# Fitting a nanobody to cytidine deaminase

The site on cytidine deaminase considered here poses a mixed chemical problem. A helix and neighbouring strands expose greasy side chains, while the adjoining loops carry both acidic and basic groups. A binder has to cover the nonpolar surface without leaving polar groups stranded or pressing like charges together.

Target sequence: MAIDLIRSAIEASQNAYVPYSHFPIGAAVKAKDGQIYQGCNIENASFGLTNCGERTAIFKAISEGQRDLEEIAIYGETQEPISPCGACRQVMAEFFEPTAQVTLAAKDGRTAKMTVGDLLPYSFLDLK

Starting nanobody: QVQLVESGGGLVRPGGSLRLSCAASGSIDDFGAMGWYRQAPGKQRELVARIYYFGVPLYADSVKGRFTISRDNAKNAVYLQMNSLKPEDTAVYYCNAYDRYRPGAEYWGQGTQVTVSS

Modelled complex:
């Protein structure tokens, strides 16, 4: 279990800008070199401009030059581990191998583990 | 049957300190998270602080830097150290725990009164 990554996701959620939903989400991405990049959801009055915590963390890592992303943890203040939205799943599929581990954490400390491939069951492996 | 019992509440002057304790009848290793909520008269119960079984704390913005949550497995208890108390901290404080192994199961104490006044 990547407890350090879940810790980072929880820490990131505390910086969330969520005046409209009031649901903080945090994410942490681990690159192959061991560096960790945090992101939180950043809402906008125009909801189409809202950036999710997952994408914030991934884009931060990519913009700092990372190309080898190994795993991601996502934390939500929810009863059950929260599932990423379709847009976030597509972004994960772009930058992670299908076998990369995804850990979803809920407010009670419980986790769900799956792969990026599990999140997009109809993705075509020939896209790589 | 899990029971949570709070203690350490009381009357204190502004700027003072209190330490709340929450003792559990079962092992606190069986909880995914334990924490403190508070409820002032006429207001909704709000999260104050939570500590996860892996040691990470989470605090409400209104108490960051003043309150510290900790757990002590040997004493089977969770503590809330409350420093620099303000009248706005006056509330009934409730201990809360989430079961680590039974999804959706959570437990509540009966509450302890904290009053901050001149």
């Amino acid at each position: 279990m990547a407890i350090d990554l879940i810790r980072s996701a929880i820490e990131a959620s505390q910086n969330a800008y969520v005046p409209y939903s009031h649901f903080p989400i945090g994410a942490a991405v681990k690159a192959k070199d061991g560096q960790i990049y945090q992101g939180c959801n950043i809402e906008n009055a125009s909801f189409g401009l809202t950036n999710c915590g997952e994408r914030t963390a991934i884009f931060k890592a990519i913009s700092e030059g990372q190309r080898d992303l190994e795993e991601i943890a996502i934390y939500g203040e929810t009863q059950e581990p929260i599932s990423p939205c379709g847009a976030c799943r597509q972004v994960m599929a772009e930058f992670f191998e299908p076998t990369a581990q995804v850990t979803l954490a809920a407010k009670d400390g419980r986790t769900a583990k799956m792969t990026v491939g599990d999140l997009l069951p109809y993705s075509f492996l020939d896209l790589k | 049957q899990v029971q949570l019992v709070e203690s350490g509440g009381g009357l204190v002057r502004p700027g003072g300190s209190l330490r709340l304790s929450c003792a559990a009848s079962g092992s606190i290793d069986d909880f995914g998270a334990m924490g403190w909520y508070r409820q002032a008269p006429g207001k909704q119960r709000e999260l104050v602080a939570r500590i996860y079984y892996f040691g990470v704390p989470l605090y409400a913005d209104s108490v960051k830097g003043r309150f510290t949550i900790s757990r002590d497995n040997a004493k089977n208890a969770v503590y809330l150290q409350m420093n620099s108390l303000k009248p706005e901290d006056t509330a009934v404080y409730y201990c809360n725990a989430y079961d680590r192994y039974r999804p959706g199961a959570e437990y509540w104490g009966q509450g302890t009164q904290v009053t901050v006044s001149s």

All structures and outcomes here come from computer prediction, and no binding has been measured. Residues are numbered sequentially along each chain, without a standard antibody scheme. Each candidate is made from, and compared with, the current lead, which at first is the starting nanobody.

## Contacts with the target's strands and loops

What happens when R100S shortens an arginine in the binder's CDR3?

Result: The candidate falls far behind in the prediction. R100 only grazes the target's R110, yet with serine the nanobody has no reliable placement. So light a contact does not explain the loss, and the starting design remains the lead.

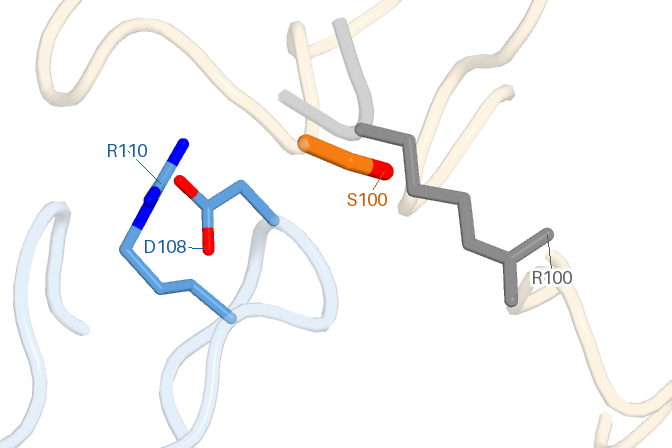
R100S near target D108 and R110, with the old side chain gray, the new one orange and target residues blue. The close-ups each come from a single predicted structure, whose polar contacts are dashed; the discussion ignores those that don't recur across predictions.

How does the binder fare with Y52F, which removes a hydroxyl in CDR2?

Result: It is a better predicted binder and becomes the current lead. Y52 rests against target I10, Y75, K107, D108 and G109, hydrogen bonding to Y75 and the backbone of K107. Phenylalanine gives up those bonds and the D108 contact but keeps the other packing, while binder L58 gains contact with I10. The ring's fit seems to matter more than the hydroxyl's bonds.

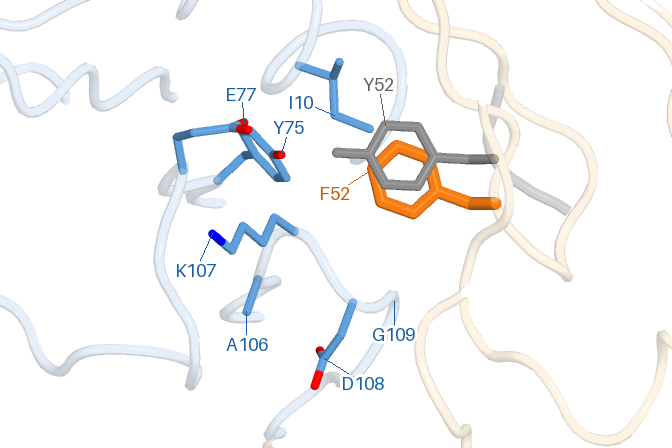
Y52F among target I10, Y75, E77 and the stretch from A106 to G109.

What does R50W do, exchanging a positive charge in CDR2 for a large ring?

Result: This candidate is a much poorer predicted binder. R50 forms a salt bridge with the target's E77 and a hydrogen bond to its Y75. Tryptophan cannot balance the acid's charge, which may be why no dependable complex emerges.

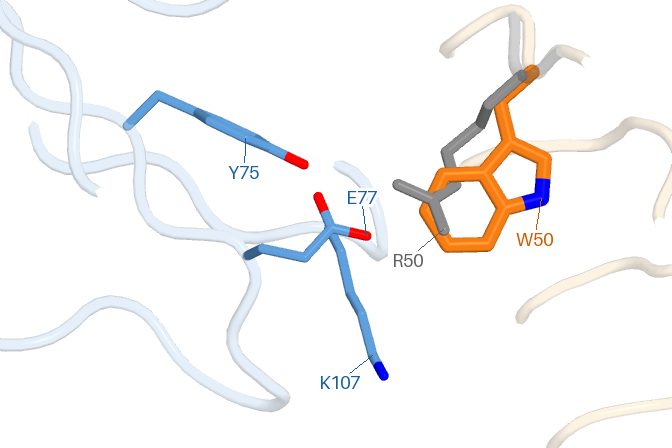
R50W, laid onto the earlier design's pose, with target Y75, E77 and K107.

What follows from combining A33S in CDR1, F52Y in CDR2 and P103G in CDR3?

Result: The combination comes out far behind in the prediction, with its position on the target uncertain. In the lead, A33 lies against target D108, F52 against the patch around I10 and Y75, and P103 against R110. F52Y alone would simply restore the starting design, so the other replacements probably contribute, but their effects cannot be separated.

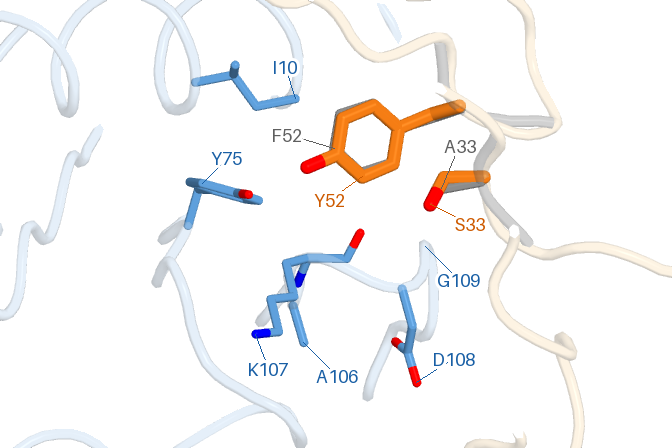
F52Y and A33S, laid onto the earlier design's pose, with target I10, Y75 and A106 to G109.

How does R50H, a smaller polar replacement in CDR2, compare?

Result: In the prediction it trails the lead by a wide margin and finds no settled binding mode. Histidine is shorter than arginine and mostly neutral at physiological pH. Taken with tryptophan, this suggests that reaching the target's E77 and Y75 takes a long, positively charged side chain.

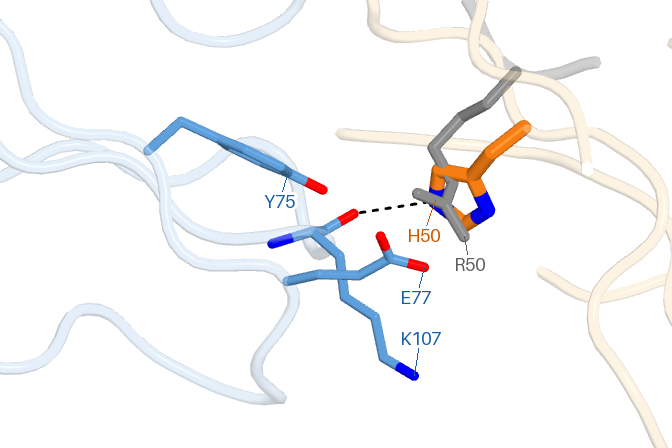
R50H beside target Y75, E77 and K107.

## Around the target's D108 loop and Q14

What is the effect of G32R, which adds a long basic side chain to CDR1?

Result: The candidate is a poorer predicted binder. G32 brushes the target's D108 and G109, whereas the arginine lies against R110 and the nanobody shifts. It may lack room in the original orientation, and it ends up beside another positive residue.

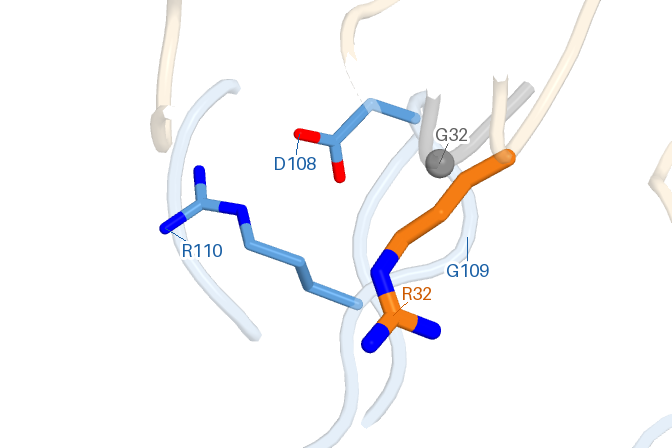
G32R near target D108, G109 and R110.

What changes when Y59W enlarges an aromatic residue in CDR2?

Result: The two designs come out about level in the prediction, so the lead is unchanged. Y59 hydrogen bonds through its backbone to the target's Q14, while tryptophan makes only a glancing contact there. Losing that bond carries little apparent cost.

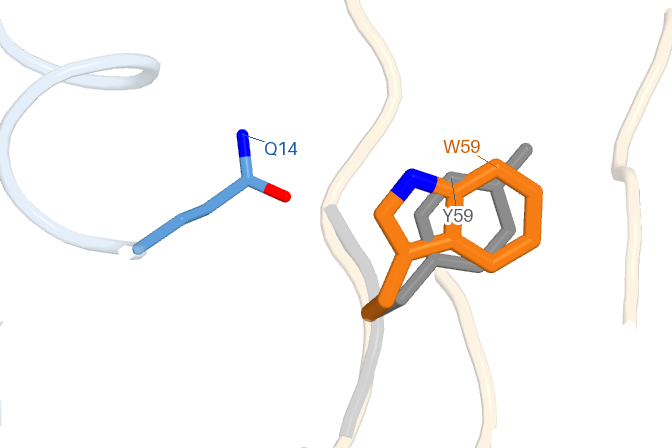
Y59W near target Q14, with the old binder laid onto the new pose.

How does G32E, an acidic replacement in CDR1, fare?

Result: It lands far behind in the prediction, without a trustworthy placement. Glutamate would bring negative charge close to the target's D108. Since both charges do worse than glycine, the simplest inference is that space or backbone shape matters here, with repulsion perhaps adding to the penalty.

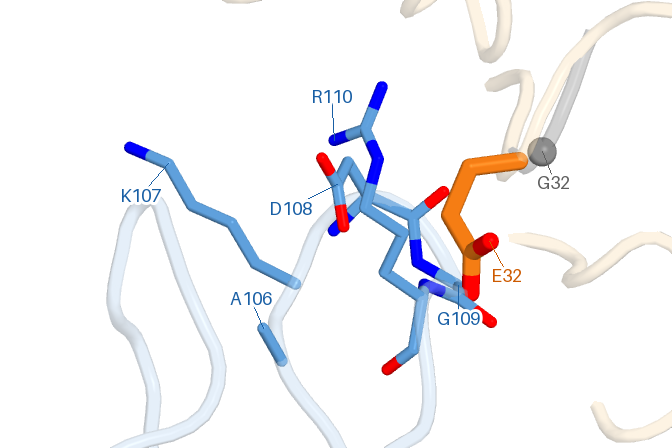
G32E, laid onto the earlier design's pose, with the target stretch from A106 to R110.

What does the larger ring of F52W bring to CDR2?

Result: Predicted binding is about the same, and phenylalanine stays. Tryptophan keeps the packing on target I10, Y75 and K107, loses G109, and hydrogen bonds to the backbone of A106 and K107. Meanwhile binder L58 loses its contact with Y75, and binder R50 comes close to the like-charged K107. The gains and losses plausibly cancel.

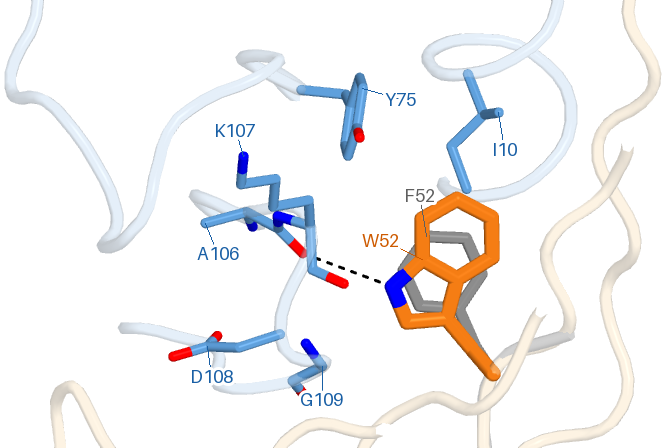
F52W among target I10, Y75 and A106 to G109.

What happens when A33Q lengthens a side chain in CDR1?

Result: The candidate is a far poorer predicted binder, with no well-defined fit to the target. Alanine's methyl group sits directly against the target's D108. Glutamine could in principle hydrogen bond to an aspartate, but there is probably too little room for it.

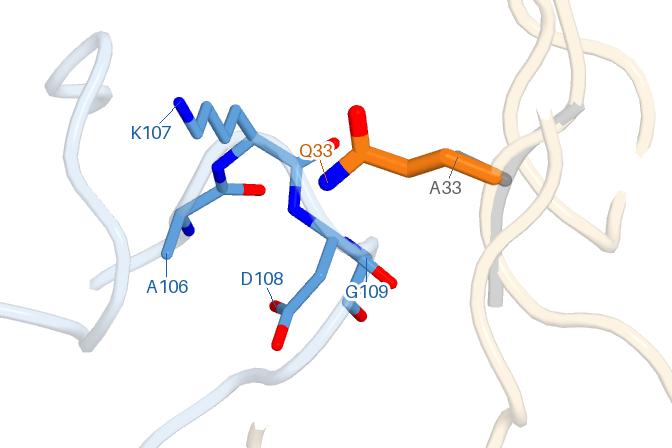
A33Q, laid onto the earlier design's pose, with target A106 to G109.

## Along the target's N-terminal helix

How does L58M, trading a branched side chain in CDR2 for an unbranched one, affect the design?

Result: It comes out ahead in the prediction and is the new lead. Leucine touches target I10 and Y75, while methionine touches I10 and Q14. Those two lie about one helical turn apart, and the flexible nonpolar chain may follow that surface more closely.

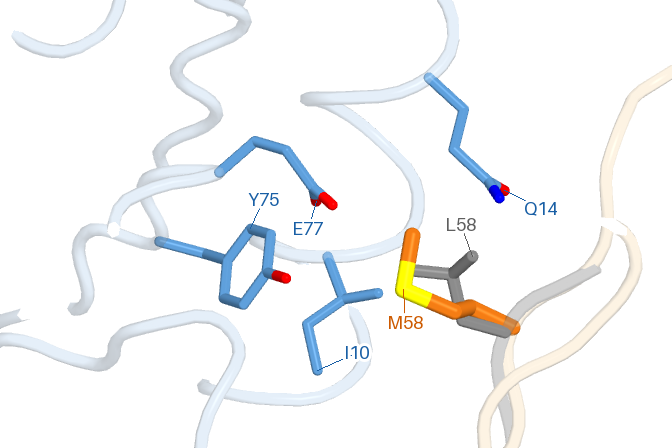
L58M with target I10, Q14, Y75 and E77.

What about F54Y, which adds a hydroxyl in CDR2?

Result: This is a better predicted binder, and the replacement is carried forward. F54 covers target M1, I3, I6 and G109, and tyrosine keeps all but M1. No new hydrogen bond to the target appears, so the contacts do not account for the gain.

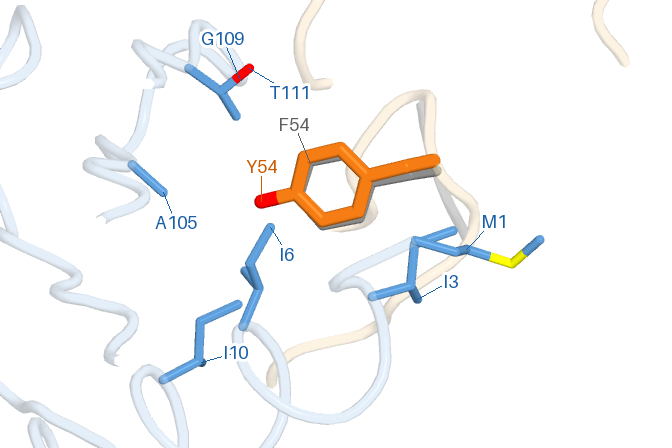
F54Y near target M1, I3, I6, I10, A105, G109 and T111.

## CDR3 and the edges of the site

What does R100L do by making a CDR3 residue nonpolar?

Result: The prediction puts it far behind the current lead, where R100 hydrogen bonds through its backbone to the target's R110. Leucine instead meets target C85, and the nanobody moves. Binder A33 loses its contact with D108, and the framework residue K64 loses its hydrogen bond to Q14. The cost seems to lie in this wider displacement.

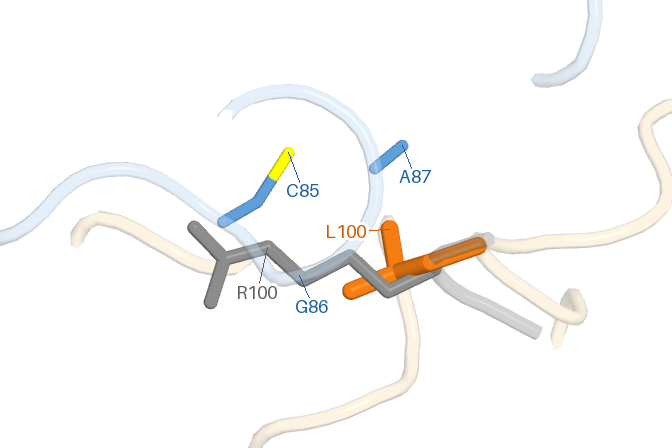
R100L near target C85, G86 and A87, with the old binder laid onto the new pose.

How do A33H in CDR1 and Y98D and D99K in CDR3 fare together?

Result: They make a much poorer predicted binder whose placement is unresolved. In the lead, A33 touches target D108, Y98 covers K107 and D108, and D99 has no lasting contact. Histidine may crowd D108, and aspartate swaps a ring for a like charge beside it, but no single replacement can be blamed.

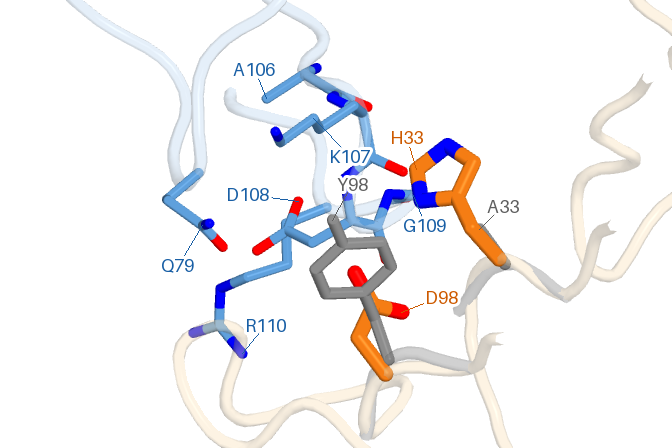
A33H and Y98D, laid onto the earlier design's pose, with target Q79 and A106 to R110.

What comes of Y59R, which adds a positive charge to CDR2?

Result: The candidate is neither clearly ahead nor behind in the prediction, and it is not kept. Arginine preserves tyrosine's hydrogen bond to the target's Q14. That bond uses the binder's backbone, which likely makes the side chain less important.

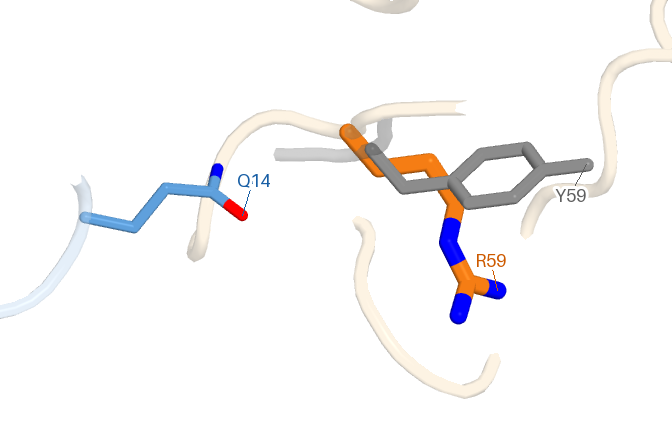
Y59R beside target Q14.

What is the combined effect of P57A and Y59H in CDR2 with R100L in CDR3?

Result: The candidate comes out ahead in the prediction and takes the lead. P57's faint contact with target R7 disappears, and H59 keeps the backbone bond to Q14. L100 just brushes R110, where arginine had a backbone bond. R100L alone does far worse on the same lead, so its effect evidently depends on the accompanying replacements. The contacts do not explain the gain, and credit belongs to the set.

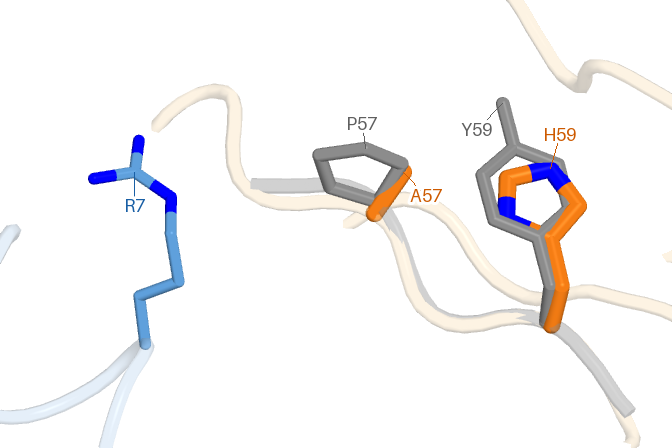
Y59H and P57A, with target R7.

## What this target wants

The best design overall carries Y52F, F54Y, P57A, L58M, Y59H and R100L. It is a far better predicted binder than the starting nanobody, and its interface is modelled with confidence.

Final nanobody: QVQLVESGGGLVRPGGSLRLSCAASGSIDDFGAMGWYRQAPGKQRELVARIFYYGVAMHADSVKGRFTISRDNAKNAVYLQMNSLKPEDTAVYYCNAYDLYRPGAEYWGQGTQVTVSS

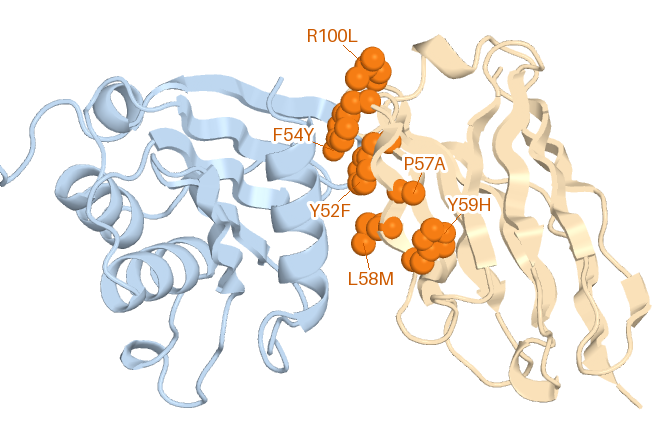
The whole final complex, with the target pale blue, the binder pale orange and side chains that differ from the start as orange spheres.

The predictions favor an interface carried mainly by CDR2. Binder position 50 wants arginine, pairing with target E77 and hydrogen bonding to Y75. Position 52 wants a ring against target I10, Y75, K107 and G109, with phenylalanine and tryptophan about equal and tyrosine behind. Along the target's helix, the preferred binder residues are tyrosine at 54, over M1, I3 and I6 in the final model, and methionine at 58, over I10 and Q14.

Binder V56 adds contact with target R7, and K64 hydrogen bonds to Q14. Position 59 tolerates varied side chains. In CDR3, Y98 covers target Q79, K107 and D108, and P103 meets R110, though neither is tested alone.

Near the target's D108, the predictions favor keeping the binder's small G32 and A33. They argue against long side chains there, against losing the charge at 50, and against changing R100 by itself, since leucine is favored there only alongside P57A and Y59H.